# Designing a minibinder for a Hyphomicrobium universal stress protein

The target is a universal stress protein from Hyphomicrobium.

Target sequence: MKRMLVVVDGSVQANLALDQALEIAQALPSSEVLLLNITPAPSPWQMLRPVPRALREISERVMTLALQRAKSAGVKAEARVEPGETAEVTTRIAHEERCDHIFLPEQESTPVARALLTLAGLSAHTAASRVISLSDVPVTVIARERVRERA

Starting binder: MSAKELAKEIMKKYGLEDKLNPEAEKSDSDEDYIQSQFEALYFFAKALREMKKKASEEQKKLIKELIEDLKQDVKTLDWLRRQLKALKAAEESQ

A model of the two together, with the target as the first chain:
Amino acid sequence: MKRMLVVVDGSVQANLALDQALEIAQALPSSEVLLLNITPAPSPWQMLRPVPRALREISERVMTLALQRAKSAGVKAEARVEPGETAEVTTRIAHEERCDHIFLPEQESTPVARALLTLAGLSAHTAASRVISLSDVPVTVIARERVRERA
Amino acid sequence: MSAKELAKEIMKKYGLEDKLNPEAEKSDSDEDYIQSQFEALYFFAKALREMKKKASEEQKKLIKELIEDLKQDVKTLDWLRRQLKALKAAEESQ
């Protein structure tokens, strides 16, 4: 039985990652997909208050779209919404749920976010690079340039 | 003095208290809200950089704590921008 973890955030890259996992699942009997959306962990003193819409509600709407996509593909899927740091949560959930494979989008911080981190003396590492370094299962990353080539 | 108390002093000194309080939201759109929050965080980060230049070793520890919190706030705001953009695109495509 194959159990594939797909990190979902509604982006084009995440949709492509999900479609790739679903294609594999359609070819393999008794396979299933675990959909994971990761909400950011709160800061220690929360200088930024939550947006009026709850982060959980936003995550649930994104996950509803992903579940509909899996249902349309005829693939058994479950959804998880977890708070935390992307790479840590992804690898922990993959282990806990006995997933055989991780699919995730490659994302860049926005230019303004990168500028802020640079001003503060921090680097902007991608979650994908950290997942690859921490994972003990295969990791498929949908890169932005590969998405453009497929259009 | 704690990192939290230092953060409050910086926000007060630079007039950021209302800009970093979303319950007083007067923004016309989610995009305007997110932009205003990035701008406020930018000024906060700039203040930290200036303070670090002349900070004692004790003050540098507090500044490091604030930098980690700033990092989390930036990630949260960036994450939110991505989700809202994705939801808007999905709604427009039906």
């Amino acid at each position: 039985m194959k159990r594939m973890l797909v990190v979902v955030d509604g982006s084009v890259q995440a949709n492509l990652a999900l479609d790739q996992a679903l294609e594999i699942a359609q070819a393999l009997p008794s396979s299933e997909v675990l959909l994971l959306n990761i909400t950011p962990a709160p800061s220690p003193w929360q200088m930024l208050r939550p947006v009026p819409r709850a982060l959980r509600e936003i995550s649930e709407r994104v996950m509803t779209l992903a579940l509909q996509r899996a249902k349309s593909a005829g693939v058994k899927a479950e959804a998880r919404v977890e708070p935390g740091e992307t790479a840590e949560v992804t690898t922990r959930i993959a282990h806990e749920e006995r997933c055989d494979h991780i699919f995730l989008p490659e994302q860049e911080s926005t230019p303004v976010a990168r500028a802020l981190l640079t001003l503060a003396g921090l680097s902007a590492h991608t979650a994908a690079s950290r997942v690859i370094s921490l994972s003990d299962v295969p990791v498929t990353v949908i890169a932005r340039e590969r998405v453009r080539e497929r259009a | 003095m704690s990192a939290k108390e230092l953060a409050k002093e910086i926000m007060k000194k630079y007039g950021l208290e209302d800009k970093l309080n979303p319950e007083a939201e007067k923004s016309d759109s989610d995009e305007d809200y997110i932009q205003s929050q990035f701008e406020a965080l930018y000024f906060f980060a700039k203040a930290l950089r200036e303070m670090k230049k002349k900070a004692s070793e004790e003050q540098k520890k507090l500044i490091k704590e604030l930098i980690e919190d700033l990092k989390q706030d930036v990630k949260t705001l960036d994450w939110l921008r991505r989700q809202l953009k994705a939801l808007k695109a999905a709604e427009e495509s039906q």

All structures and binding effects described here come from computation rather than experiment.

## The binder's connecting loop and second helix

What happens when the binder's loop takes two mutations, leucine 20 to lysine and asparagine 21 to methionine?

Prediction: The candidate is less likely to bind, by the model, so the starting design remains the incumbent. Leu20 originally grazes target Met47, Leu48 and Arg49, while Asn21 has no stable contact. The mutant has no reliable modelled placement, so contacts cannot explain the decline or assign it to either mutation.

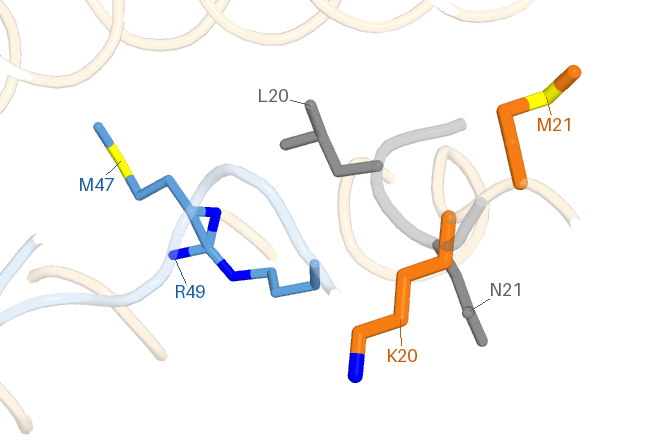
Leucine 20 to lysine and asparagine 21 to methionine near target Met47 and Arg49, with old side chains gray, new ones orange and target residues blue. Dashes in these pictures mark polar contacts in a single prediction; the text counts only contacts that most of the models share.

How does arginine 49 to glutamate, in the binder's second helix, fare?

Prediction: Predicted affinity decreases, and the incumbent stays. Binder Arg49 lies against target Leu119, perhaps using the hydrocarbon part of its long side chain. Glutamate is shorter and oppositely charged, but the model cannot place this candidate with confidence, leaving the cause uncertain.

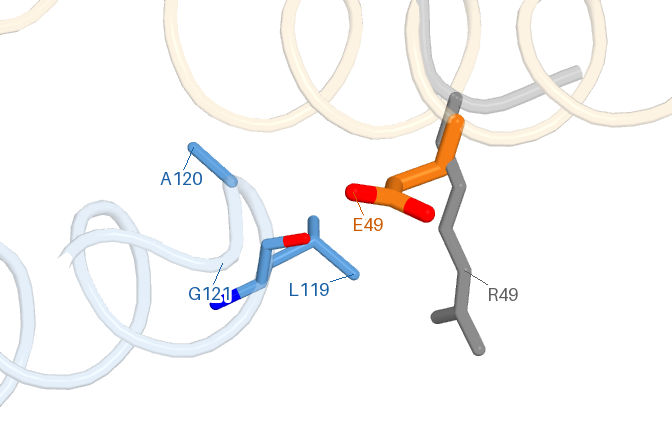
Arginine 49 to glutamate beside target Leu119, Ala120 and Gly121.

What does asparagine 21 to leucine do on its own?

Prediction: Expected affinity is about the same, and the mutation is not kept. Asn21 has no lasting contact, and leucine only brushes target Met47 and Arg49, apparently burying too little surface to matter.

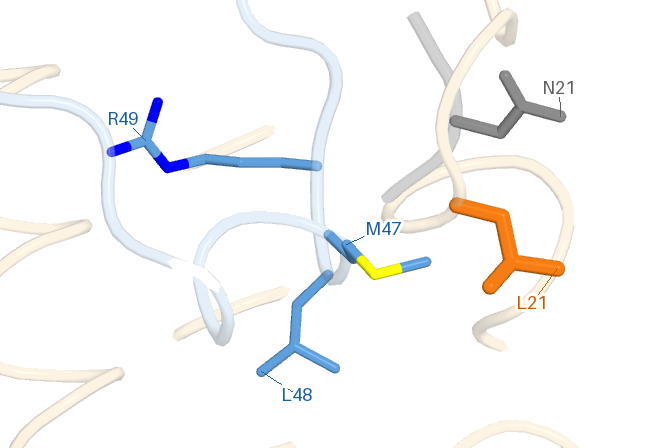
Asparagine 21 to leucine near target Met47, Leu48 and Arg49.

## The third helix near target Thr110 and Ile58

What follows from arginine 81 to leucine in the binder's third helix?

Prediction: Predicted affinity increases greatly, and this candidate becomes the incumbent. Both side chains rest on target Thr110, but a compact nonpolar group may suit its methyl group and nearby Val112 better than a flexible, charged one.

Elsewhere, binder Ala7 and Met11 gain packing on target Trp45 and Met47, respectively, and the backbone of binder Asp18 hydrogen-bonds to target Arg49. These gains may outweigh the loss of binder Asp69's bond to target Ser43 and binder Trp79's contact with target Leu55.

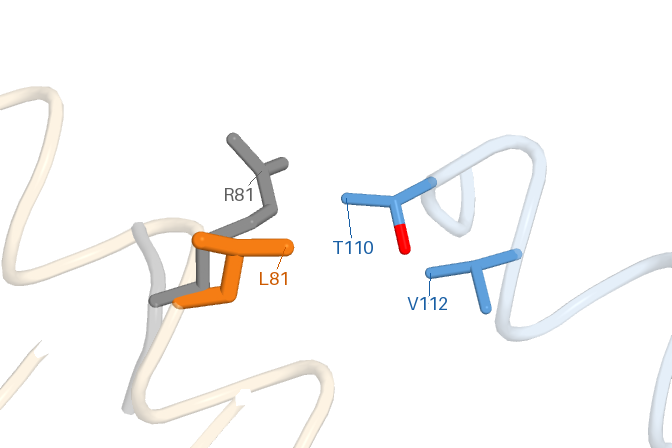
Arginine 81 to leucine beside target Thr110 and Val112.

Farther along that helix, what is the effect of leucine 87 to alanine?

Prediction: This is a poorer predicted binder than the incumbent and is set aside. Leu87 covers target Ile58, Arg61 and Val62, whereas alanine makes no consistent contact. The salt bridge from binder Glu91 to target Arg61 also disappears, suggesting that leucine's bulk holds this end of the helix down.

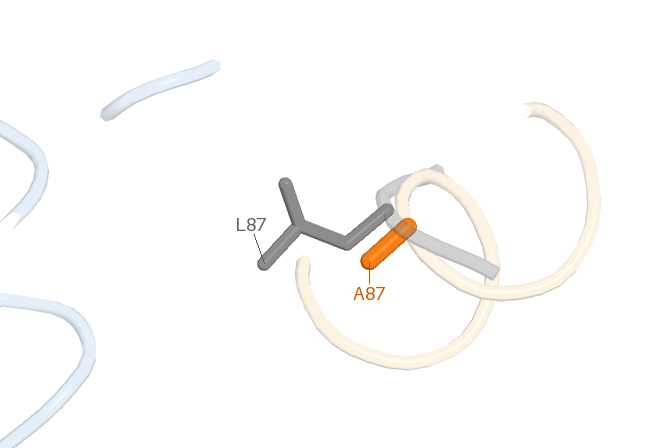
Leucine 87 to alanine, with the old binder overlaid on the new pose and no target residue near enough to draw.

How does the complex respond to leucine 80 to alanine?

Prediction: The mutation is expected to reduce affinity, and the incumbent stands. Leu80 nestles against target Val51 and Leu55, while alanine only skims Leu55 and Ile58. Binder Trp79 and Leu84 pick up contacts with that hydrophobic patch, but apparently cannot replace the missing side chain.

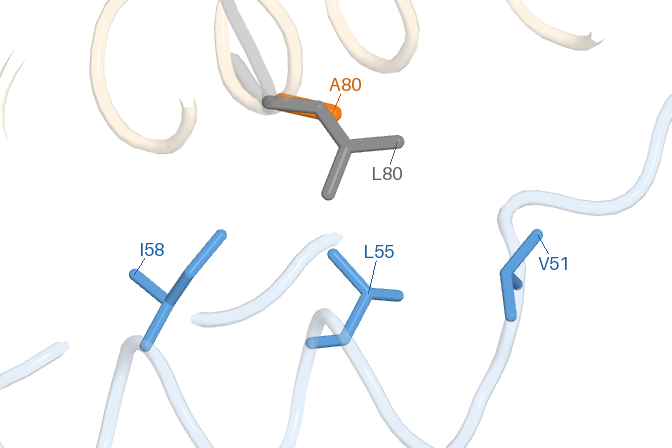
Leucine 80 to alanine near target Val51, Leu55 and Ile58.

## Around target Val112 and the Trp45 loop

What comes of phenylalanine 38 to methionine in the binder's second helix?

Prediction: The change is predicted to destabilize the complex severely and is dropped. Phe38 sits on target Val112 and Ala113; methionine keeps these and adds Leu116, so local contacts alone do not explain the result. The rigid ring may help position the binder, since its replacement costs the binder's loop its hydrogen bonds to target Met47 and Arg49.

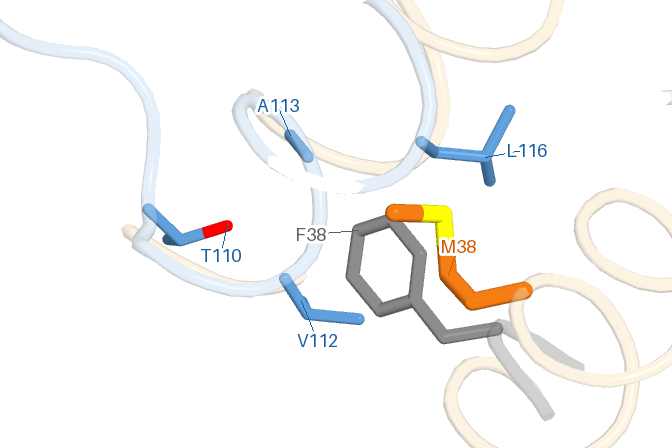
Phenylalanine 38 to methionine with target Thr110, Val112, Ala113 and Leu116.

What about leucine 66 to isoleucine, early in the third helix?

Prediction: Predicted affinity decreases, leaving the incumbent in place. Either isomer touches target Trp45, but isoleucine branches closer to the backbone and is less suited to helices. That may shift the fit, as the binder's loop again loses its bonds to target Met47 and Arg49.

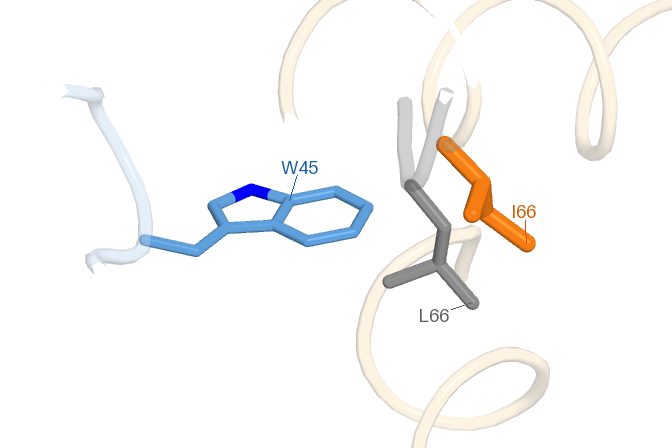
Leucine 66 to isoleucine beside target Trp45.

How does isoleucine 34 to valine, in the second helix, compare?

Prediction: By the model, it is less likely to bind than the incumbent, which is retained. Ile34 reaches target Leu55, while valine, one carbon smaller, has no steady partner. Binder Met11 also loses target Met47 and loop hydrogen bonds disappear, so the cost may extend beyond the missing carbon.

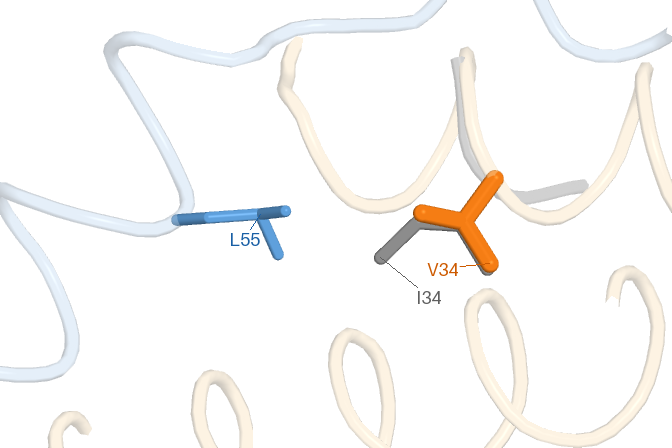
Isoleucine 34 to valine near target Leu55.

What results from pairing isoleucine 67 to leucine with aspartate 69 to asparagine in the third helix?

Prediction: The pair is expected to enhance affinity, and both mutations enter the new incumbent. Leu67 meets target Leu122 just as isoleucine does. Asn69 keeps aspartate's packing on target Trp45 and adds a hydrogen bond to its backbone, and binder Lys71 gains one to the backbone of target Ser123. A neutral amide can donate hydrogen bonds and is easier to bury than a carboxylate, while leucine favors helices. Either mutation could be responsible.

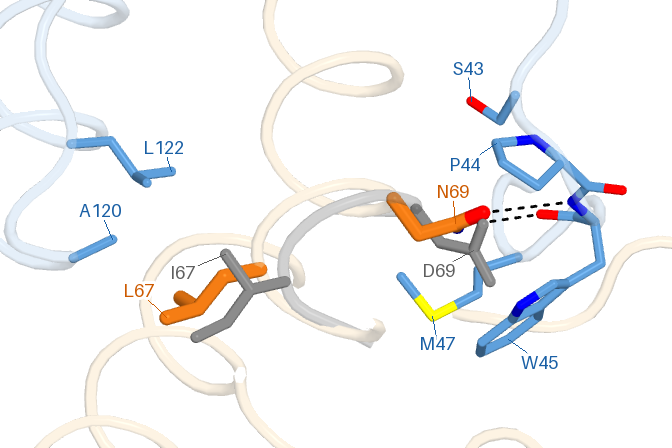
Isoleucine 67 to leucine and aspartate 69 to asparagine, with target Ser43, Pro44, Trp45, Met47 and Leu122.

Back in the binder's loop, what does aspartate 18 to glutamate do?

Prediction: Predicted affinity is essentially unchanged, so Asp18 stays. Both residues hydrogen-bond to target Arg49 through their backbone, which probably makes the added side-chain length unimportant.

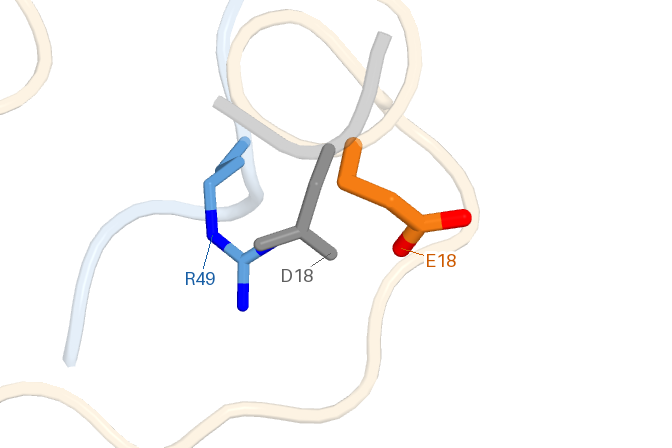
Aspartate 18 to glutamate beside target Arg49.

How do leucine 41 to tyrosine and arginine 49 to phenylalanine perform together in the second helix?

Prediction: The candidate is a far poorer predicted binder and is discarded. Leu41 touches target Leu48, and tyrosine extends to Met47 as well. Phe49 scarcely reaches target Leu119, which the arginine leans on. Binder Met11 also loses target Met47, and binder Leu70 loses target Leu116. Crowding by tyrosine or poor reach by phenylalanine could contribute, but the paired test cannot separate them.

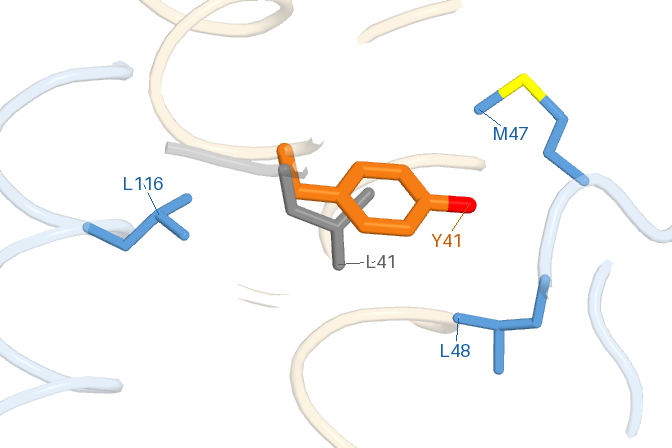
Leucine 41 to tyrosine with target Met47, Leu48 and Leu116.

## Around target Asp9, Leu55 and Thr110

What is the effect of glutamine 83 to histidine in the binder's third helix?

Prediction: Histidine is predicted to stabilize the complex, and this candidate takes over as the incumbent. Gln83 hydrogen-bonds to the backbone of target Asp9 and touches Asp9, Ile58 and Val62. His83 keeps the packing on Asp9 and Val62 but bonds to target Asn37 instead. Its flat, polar ring plausibly suits this partly polar, partly hydrophobic site.

Meanwhile, binder Asp30 trades packing on target Leu55 for a salt bridge with target Arg53. Binder Ile34 leaves Leu55 too, while binder Trp79 settles against target Leu55 and Ser59.

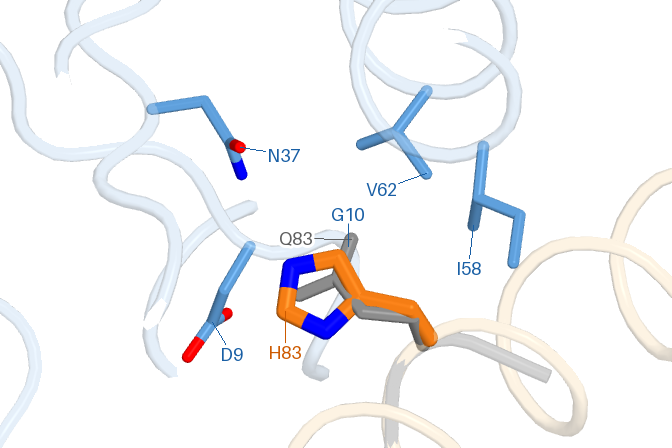
Glutamine 83 to histidine among target Asp9, Gly10, Asn37, Ile58 and Val62.

What happens with leucine 81 to histidine plus histidine 83 to glutamate?

Prediction: Predicted affinity decreases sharply, and neither mutation is adopted. His81 still touches target Thr110, though with a more polar group than leucine. Glu83 loses the bond to target Asn37 and brings a negative charge close to target Asp9. The salt bridge from binder Asp30 to target Arg53 also goes. Charge repulsion is a plausible cause, but the change at position 81 may share the blame.

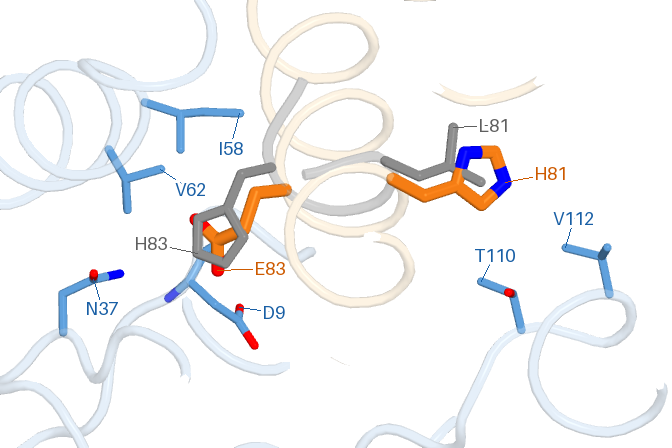
Leucine 81 to histidine and histidine 83 to glutamate, with target Asp9, Asn37, Ile58, Val62, Thr110 and Val112.

How does leucine 80 to glutamine fare?

Prediction: This candidate is much less likely to bind, by the model, and the incumbent holds. Glutamine still touches target Leu55, but offers a polar amide to a hydrocarbon surface, and the binder's loop loses bonds to target Met47 and Arg49. Together with the alanine result, this suggests that position 80 needs both bulk and nonpolar character.

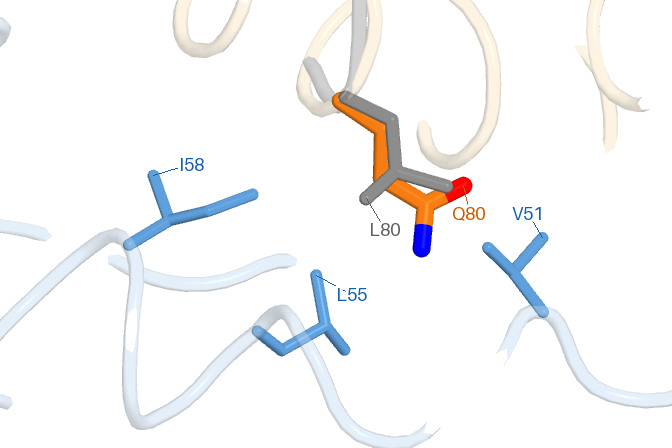
Leucine 80 to glutamine near target Val51, Leu55 and Ile58.

What follows from combining phenylalanine 38 to glutamine with threonine 76 to serine?

Prediction: A large reduction in affinity is expected, so the incumbent is kept. Here Phe38 spans target Val112, Ala113 and Leu116; glutamine retains only Val112, while adding a hydrogen bond to target Thr110. Ser76, like threonine, rests on target Pro40. Losing the ring is a reasonable suspect given the methionine result, although serine is never tested alone.

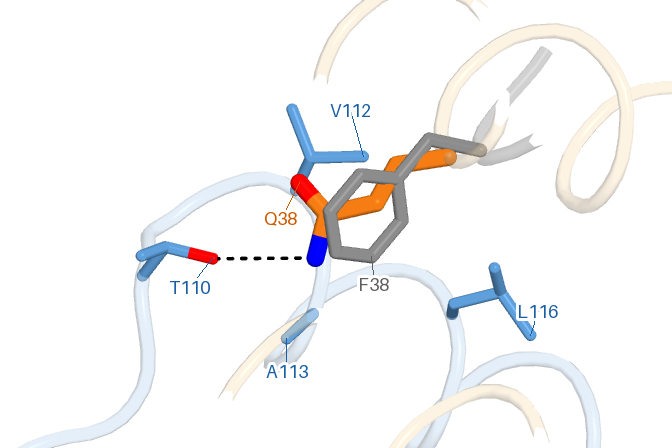
Phenylalanine 38 to glutamine with target Thr110, Val112, Ala113 and Leu116.

What does alanine 86 to asparagine do in the third helix?

Prediction: Modelled affinity stays about level, and alanine is retained. Ala86 touches target Gly10. Asparagine adds target Ser11 and a hydrogen bond to the backbone of target Asp9, but binder Trp79 loses target Ser59 and binder His83 loses target Val62. The gains and losses may simply cancel.

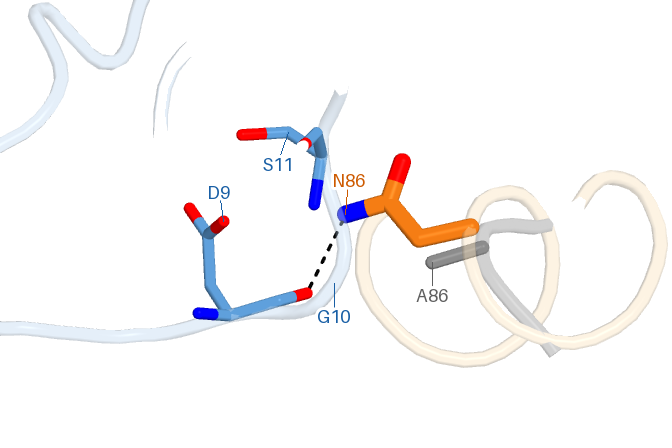
Alanine 86 to asparagine beside target Asp9, Gly10 and Ser11.

## What this target wants from a binder

The best design carries arginine 81 to leucine, isoleucine 67 to leucine, aspartate 69 to asparagine and glutamine 83 to histidine. It is a far better predicted binder than the starting design, with a confidently modelled interface.

Final binder: MSAKELAKEIMKKYGLEDKLNPEAEKSDSDEDYIQSQFEALYFFAKALREMKKKASEEQKKLIKELLENLKQDVKTLDWLLRHLKALKAAEESQ

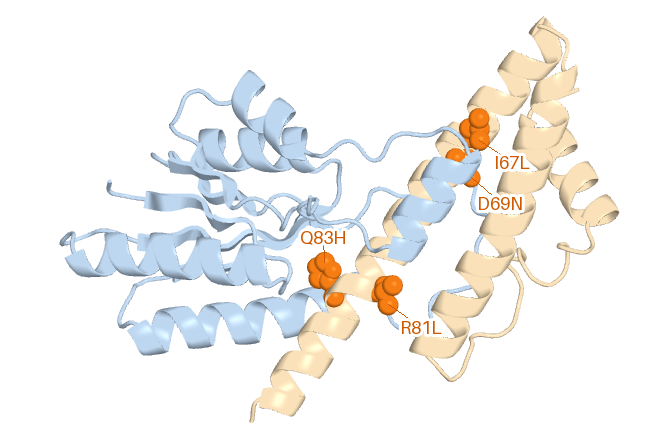
The whole final complex, with the target pale blue, the binder pale orange and side chains that differ from the start as orange spheres.

The predictions favor well-fitted nonpolar side chains on the target's hydrophobic patches. Binder position 38 prefers phenylalanine against target Val112, Ala113 and Leu116. Leucine suits binder position 66 on target Trp45, position 80 on Leu55, position 81 on Thr110 and position 87 on Arg61 and Val62. Binder Ile34 outperforms valine, and binder Arg49 is worth keeping against target Leu119.

At polar sites, the predictions favor histidine at binder position 83, bonding to target Asn37, and asparagine at 69, bonding to the target Trp45 backbone, though the latter is tested only alongside Leu67. Binder Tyr33, Gln37, Gln72, Asp73, Asp78 and Trp79 also supply hydrogen bonds, but their alternatives are untested. Binder positions 18, 21 and 86 tolerate the single substitutions tried.

The models argue against shrinking the hydrophobic anchors, making them polar or, more tentatively, placing a negative charge beside target Asp9. Even conservative swaps deserve caution, because poorer candidates often lose the binder loop's hydrogen bonds to target Met47 and Arg49, well away from the mutation itself.